Editing a nanobody against an acylphosphatase

A valine on a loop of the target, an acylphosphatase from FCB group bacteria, lies among the side chains of the starting nanobody. Next to that loop, the target's strands meet the binder's CDR3. All structures and binding outcomes here come from evaluating computer-built interfaces, and none is measured.

Target sequence: MSGVVVHIRVQGKVQGVGFRDYTRRQARALGLGGFVRNLVDGSVEAQAIGDRDALESFVAAIERGPSTGRVDQCLVDWHQATMSYDEFEVRNF

Starting binder: EVQLVESGGGLVQPGGSLRLSCAASGFTDSNYIDHWVRQAPGKGLEWIGRIDTGGDTNYAPSLKSLVTISRDNSKNTLYLQMNSLRAEDTATYYCVREIPSPGRPITQHWGQGTTVTVSS

Folding the sequences together gives this model.
């Protein structure tokens, strides 16, 4: 399956603030597959696959983040998909 | 198989110093970032710092005057030097090798951890 993938590394006050659940809700509302997880340096990694317009909305939502957190920087990379996801999941590390 | 093995933990008195080691084996990647993290009993993970393949380091602001991360490439070993140890530094310390992969999920390999107890 081919499509568009976005990979995001989010820095800021983003762990322990409901960020991963917020991300899952945004992805599900937009019909996106992928995952979100914490990284050991306090950042959050998210990857989403789906329609380009939905992915653009997803990135905007991640840049805003939940009211309980603070997004200082998003490192966003766009790629052609070489894999597929059936749903959006939260992962622990 | 890849492996990270921490060592050097133990009992140390407040104000003391300790150097932890992390021996890496089986890795073939030429680009990676090594992290030290710790977890105090009953607490979440705390990031200590990192070192990249070029030797550039970055530390948690609260710890940067107390710790030094280094690597000896001839021994494939990562080090964490800790000074002026306090009771709050009691934790299990882990090394983590992060292997970036553009467009793909980041891989993080964990060691088993080594325990440091700071007590008089």
């Amino acid at each position: 399956m081919s499509g568009v993938v976005v990979h995001i590394r989010v820095q800021g006050k983003v762990q322990g603030v409901g960020f991963r659940d917020y991300t899952r809700r945004q992805a599900r509302a937009l019909g996106l597959g992928g995952f979100v997880r914490n990284l050991v340096d306090g950042s959050v990694e998210a990857q989403a696959i789906g329609d380009r317009d939905a992915l653009e909305s997803f990135v905007a939502a991640i840049e805003r983040g939940p009211s309980t957190g603070r997004v200082d920087q998003c490192l966003v990379d766009w790629h052609q998909a070489t894999m597929s996801y059936d749903e959006f999941e939260v992962r622990n590390f | 198989e890849v492996q990270l093995v921490e060592s050097g933990g133990g009992l140390v008195q407040p104000g003391g110093s300790l150097r932890l080691s992390c021996a890496a084996s089986g890795f073939t990647d030429s680009n990676y970032i090594d992290h030290w993290v710790r977890q105090a009993p009953g607490k979440g993970l705390e990031w200590i710092g990192r070192i990249d393949t070029g030797g550039d380091t970055n530390y948690a602001p609260s710890l940067k005057s107390l710790v030094t991360i280094s690597r000896d490439n001839s021994k494939n070993t990562l080090y964490l030097q800790m000074n002026s140890l306090r009771a709050e530094d009691t934790a299990t310390y882990y090394c983590v090798r992060e292997i970036p992969s553009p467009g793909r999920p980041i891989t993080q390999h964990w060691g088993q951890g080594t325990t440091v107890t700071v007590s008089s």

Numbering runs sequentially along each chain, with no antibody scheme. The valine is target Val40, initially touched by binder His35, Trp47, Val96, Gln108 and Trp110. Every edit is in the binder, and each variant is compared with its parent, the best design up to that point.

1. Q: In the parent, His35 of CDR1 touches target Val40. Ile106 of CDR3 lies against target His7, Arg9 and Glu45, with backbone hydrogen bonds to Arg37 and Glu45. Is H35F+I106N predicted to be the better binder?

A: No, it is predicted to be much worse, and the parent stays. The variant has no reliable placement on the target. A bulkier ring at 35 or lost hydrophobic contact at 106 could be responsible.

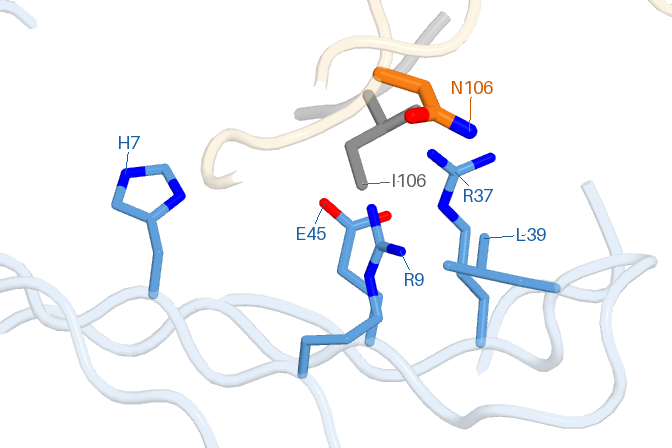
I106N beside target His7, Arg9 and Glu45, with the old side chain gray, the new one orange and target residues blue. Dashes in these pictures mark polar contacts in a single prediction; some don't hold up in repeat predictions, and the text doesn't count them.

2. Q: Binder Glu98 forms a salt bridge with target Arg9, while binder Arg104 only grazes target His7, Glu45 and Gln47. Does E98K+R104K, in CDR3, weaken predicted binding?

A: Yes, predicted binding is far weaker, and both edits are dropped. No dependable complex emerges. Lys98 would put a positive charge beside target Arg9, a plausible cause, though the edits are not tested separately.

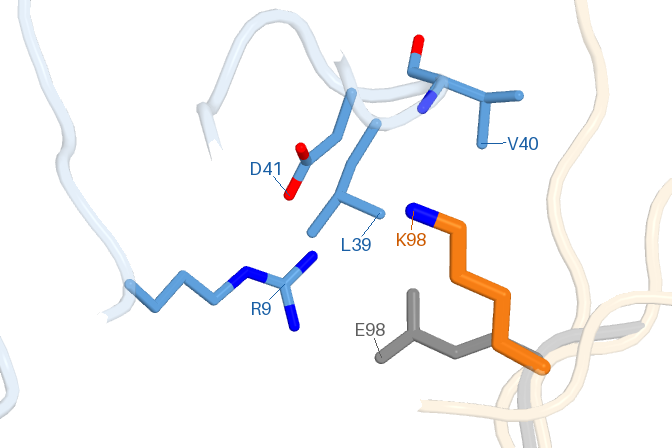
E98K, laid onto the parent's pose, near target Arg9 and Asp41.

3. Q: In CDR3, Pro100 has no lasting target contact and Gln108 rests on target Val40. Is P100Y+Q108Y expected to bind worse than the parent?

A: No, it is expected to bind better and becomes the parent. Tyr100 meets target His7 and hydrogen-bonds to Asp77. Tyr108 covers target Leu39, Val40 and Phe93 and hydrogen-bonds to the Val40 backbone. Elsewhere, binder Arg50 gains a salt bridge with target Asp41, binder Pro102 reaches target His79, and binder Val96 leaves target Val40. Each tyrosine offers a broad ring and a polar tip, which probably explains the joint gain.

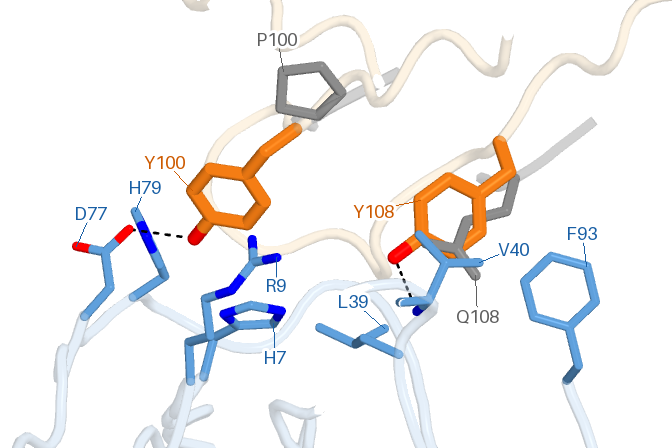
P100Y+Q108Y with target His7, Leu39, Val40, Asp77 and Phe93.

4. Q: Arg50 of CDR2 pairs with target Asp41 but also sits near the like charge of target Arg9. True or false: R50T strengthens predicted binding.

A: False; predicted binding gets much weaker, and Arg50 is kept. The variant cannot be placed with confidence. The salt bridge, or arginine's long reach, seems to be worth more than any relief from repulsion.

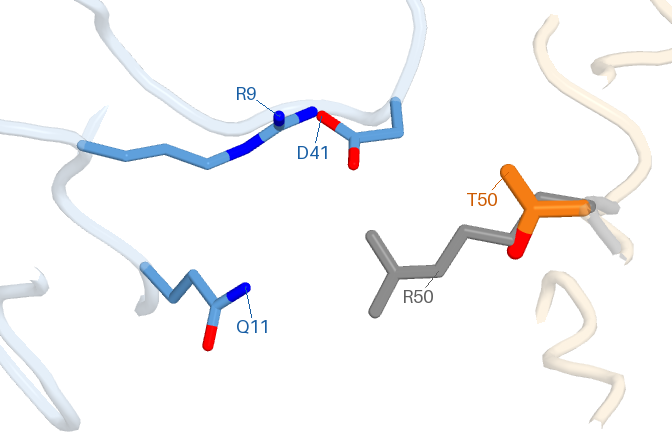
R50T, laid onto the parent's pose, near target Arg9, Gln11 and Asp41.

5. Q: In CDR3, Pro102 leans on target His79, and Gly103 makes backbone hydrogen bonds to target Gln47 and His79. Is P102L+G103A predicted to be the better binder?

A: No, it is predicted to be far worse and is discarded. Leu102 touches target Asp77 and His79, but Ala103 only brushes the glycine's former partners. The lost hydrogen bonds may outweigh the added contact, and either edit could have disturbed the loop.

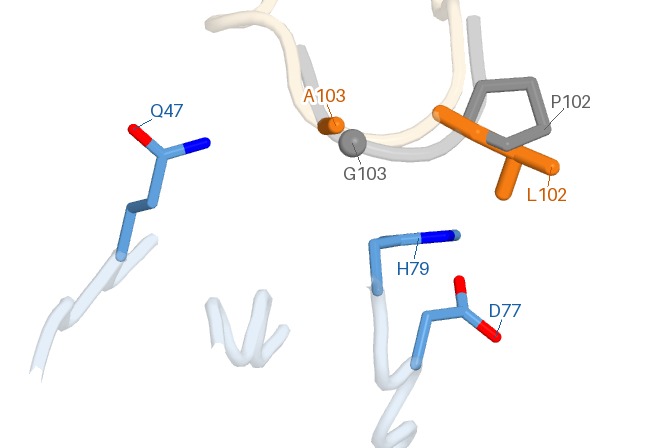
P102L+G103A with target Gln47, Asp77 and His79.

6. Q: Binder Arg104 skims target His7 and Gln47. Binder Ile106 nestles against target His7, Leu39 and Glu45, alongside its backbone hydrogen bonds. Might R104Y+I106T make a weaker binder in the model?

A: Yes, modelled binding is weaker, so the parent stands. Tyr104 hydrogen-bonds to target Thr82 and touches Met83. Thr106 keeps the backbone bonds and adds a hydrogen bond to target Glu45, but loses the isoleucine's packing. The new contacts may not repay that loss.

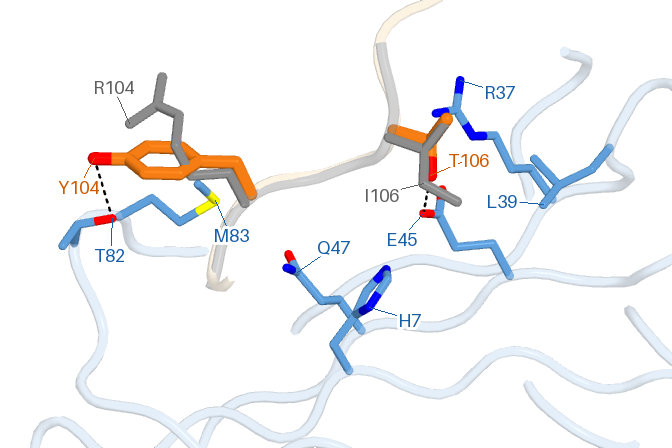
R104Y+I106T with target His7, Glu45, Thr82 and Met83.

7. Q: Binder Gly103 holds target Gln47 and His79 through backbone hydrogen bonds. Is the binder computed to be worse after G103P?

A: No, it is computed to bind better, and G103P is carried forward. Pro103 keeps the bond to target Gln47 and gives up the one to His79, settling instead against His79, Thr82 and Met83. Its ring probably fills spare space and may stiffen the loop in a suitable shape.

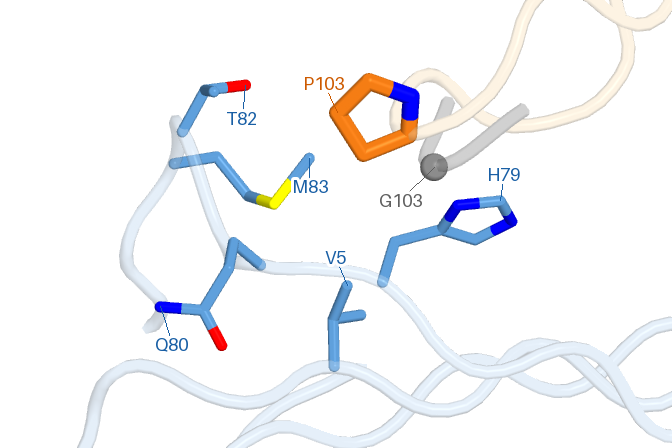
G103P with target His79, Thr82 and Met83.

8. Q: Ser101 of CDR3 makes no consistent contact, and binder Arg104 lies at the fringe of target Gln47 and Met83. True or false: S101I+R104L strengthens predicted binding.

A: True, predicted binding improves, and this variant becomes the parent. Ile101 still has no regular partner, and Leu104 only grazes target Gln47, Thr82 and Met83. The contacts do not explain the gain.

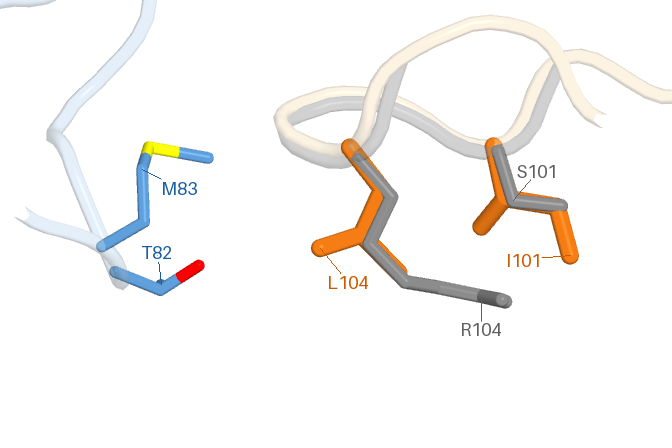
S101I+R104L with target Thr82 and Met83.

9. Q: Binder Glu98 pairs with target Arg9, and binder Ile106 presses against target His7 and Glu45. Is E98W+I106L predicted to be the better binder?

A: No, it is predicted to be much worse, and neither edit is kept. Trp98 spreads over target Arg9, Leu39, Val40 and Asp41, while Leu106 retains the backbone bonds and touches target Leu39 and Glu45. The salt bridge disappears, as does the hydrogen bond from binder Tyr100 to target Asp77. Extra bulk seems a poor substitute for these polar pairings.

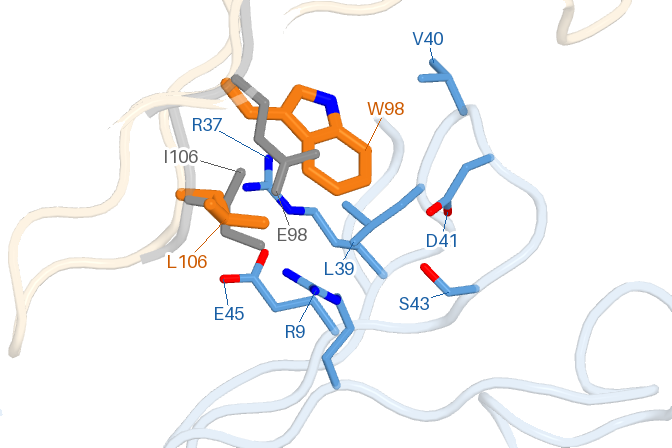
E98W+I106L with target Arg9, Leu39, Val40 and Glu45.

10. Q: Binder Leu104 has only glancing contact with target Gln47, Thr82 and Met83, while binder Pro105 sits on target Phe35 and Gln47. Does L104H+P105Q weaken predicted binding?

A: Yes, predicted binding is far weaker, and the parent remains. The binder shifts: His104 meets target His7, Asp77 and His79, and Gln105 finds no stable partner. Binder Glu98 loses its salt bridge, and binder Tyr100 leaves target His7. Removing the proline may let the loop rearrange, though the histidine could also draw it away.

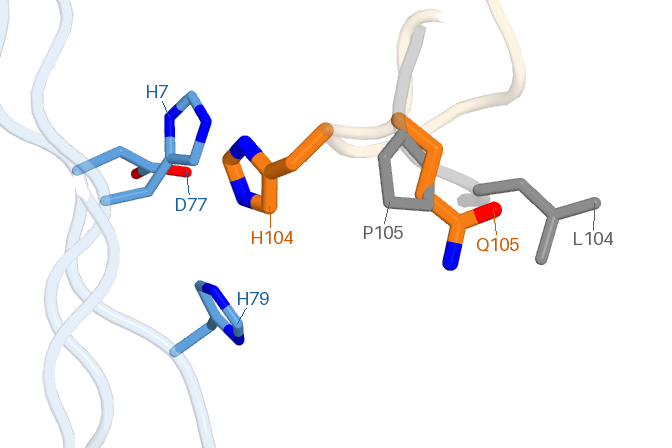
L104H+P105Q, with the parent laid onto the new pose, near target His7, Asp77 and His79.

11. Q: Binder Ile106 contacts target His7 and Glu45, with backbone hydrogen bonds to Arg37 and Glu45. Is the binder expected to be worse after I106T alone?

A: Yes, it is expected to bind worse, so Ile106 stays. Thr106 preserves the backbone bonds and trades packing for a hydrogen bond to target Glu45. With the edit isolated, nonpolar contact appears more valuable here than an extra polar bond, even beside a charged residue.

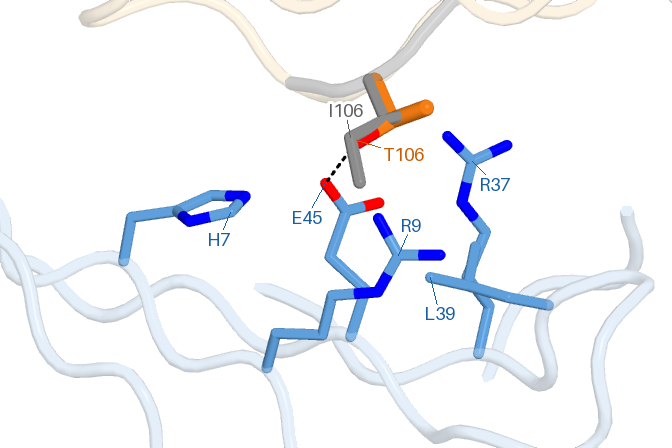
I106T with target His7, Arg37 and Glu45.

12. Q: Binder Pro103 lies against target His79, Thr82 and Met83. Binder Tyr108 covers target Leu39 and Val40 and hydrogen-bonds to the Val40 backbone. True or false: P103E+Y108F strengthens predicted binding.

A: False; predicted binding gets much weaker, and the variant is set aside. Glu103 keeps the backbone bond to target Gln47 and hydrogen-bonds to Thr82, but loses Met83. Phe108 keeps the ring contacts but lacks the hydroxyl that bonds to target Val40. Either loss could matter.

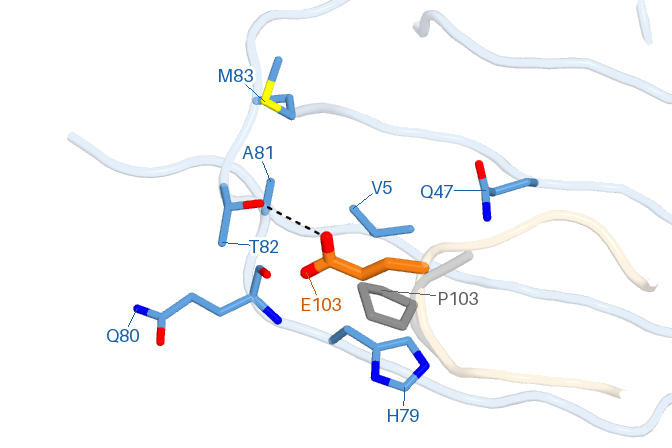
P103E with target Gln47, His79, Thr82 and Met83.

13. Q: Binder Tyr108 engages target Leu39 and Val40 with its ring, and the Val40 backbone with its hydroxyl. Is Y108L predicted to be the better binder?

A: No, it is predicted to be far worse, and Tyr108 is retained. The model finds no convincing arrangement of the complex. Hydrophobicity alone seems insufficient, since leucine has neither the flat ring nor the hydroxyl.

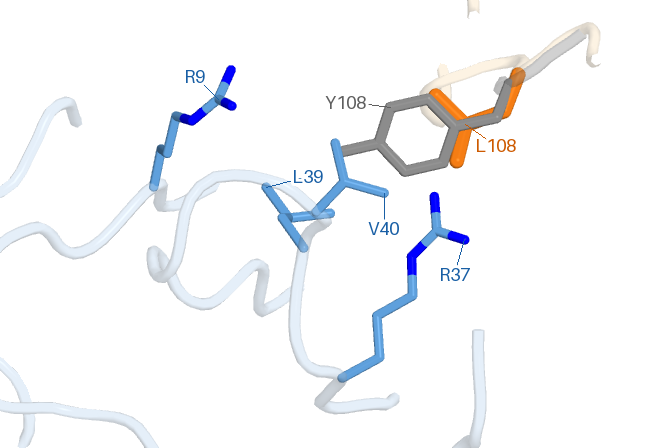
Y108L, laid onto the parent's pose, near target Leu39 and Val40.

14. Q: Ser30 of CDR1 has no persistent contact, while binder Tyr100 rests on target His7 and hydrogen-bonds to His7 and Asp77. Might S30T+Y100D make a weaker binder in the model?

A: Yes, modelled binding is much weaker, and the parent stays. Thr30 remains uninvolved, and Asp100 scarcely reaches target His7. Binder Pro103 and Pro105 also lose some contact. Position 100 is the likelier cause, as aspartate is short and may be repelled by target Asp77.

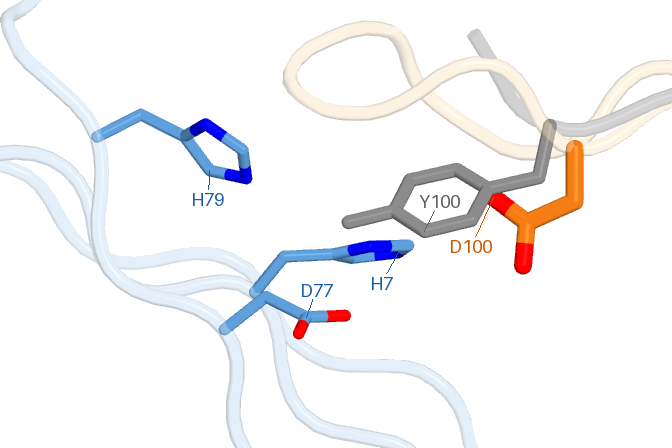
Y100D with target His7, Asp77 and His79.

15. Q: Binder Tyr100 links target His7 and Asp77, and binder Ile106 engages target His7, Arg37 and Glu45. Is Y100E+I106M computed to bind worse than the parent?

A: Yes, it is computed to bind far worse and is dropped. Glu100 hardly meets target His7. Met106 touches target Leu39 and keeps the backbone bond to Arg37, but not the one to Glu45. An acid again appears a poor replacement for tyrosine, though both edits may contribute.

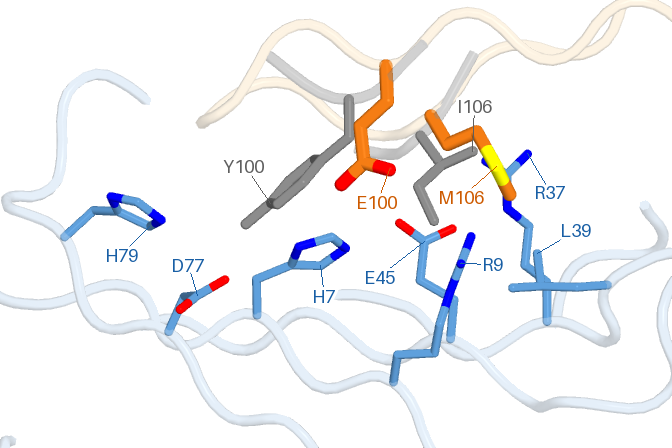
Y100E+I106M with target His7, Arg37, Leu39, Glu45 and Asp77.

16. Q: Binder Leu104 skirts target Gln47, Thr82 and Met83, and binder Pro105 contacts target Phe35 and Gln47. True or false: L104F+P105A strengthens predicted binding.

A: False; predicted binding gets weaker, and the parent is kept. Phe104 settles on target Met83, while Ala105 holds target Phe35 but loses Gln47. A smaller, more flexible residue at 105 may cost more than the new ring supplies.

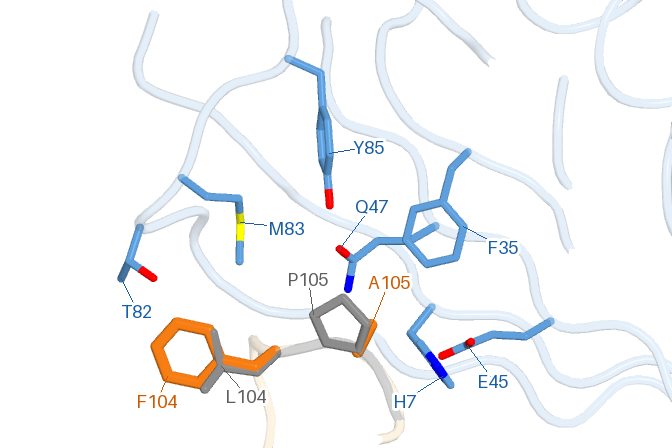
L104F+P105A with target Phe35, Gln47 and Met83.

The best design overall is variant 8, carrying P100Y+S101I+G103P+R104L+Q108Y. It is predicted to bind far better than the start, with a confidently modelled interface.

Final binder: EVQLVESGGGLVQPGGSLRLSCAASGFTDSNYIDHWVRQAPGKGLEWIGRIDTGGDTNYAPSLKSLVTISRDNSKNTLYLQMNSLRAEDTATYYCVREIYIPPLPITYHWGQGTTVTVSS

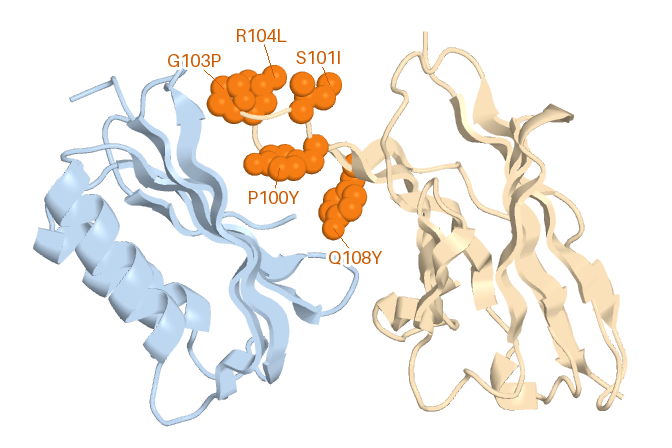
The final complex, with the target pale blue, the binder pale orange and side chains that differ from the start as orange spheres.

The predictions favor a binder that surrounds target Val40 and lays CDR3 across the neighbouring strands. Binder His35, Trp47, Tyr108 and Trp110 enclose the valine, and position 108 appears to want both a ring and a hydroxyl. Binder Leu45 adds contact with target Phe93. Matched charges are favored nearby: binder Glu98 for target Arg9, and binder Arg50, although its salt bridge to target Asp41 is not among the final design's contacts.

Along the strands, the predictions favor binder Tyr100 reaching target His7 and Asp77, and binder Ile106 supplying nonpolar contact while its backbone bonds to target Arg37 and Glu45. Binder prolines at 102, 103 and 105 fit the surface formed by target Phe35, Gln47, His79, Thr82 and Met83. Binder Ile101 and Leu104 are favored as a pair, for no evident structural reason.

Single edits argue against threonine at binder positions 50 and 106, and leucine at 108. Combined edits suggest also avoiding acids at 100, lysine or tryptophan at 98, and replacement of those prolines. Added contacts generally fail to improve predicted binding when they come at the cost of the salt bridge at 98 or the packing at 105 and 106.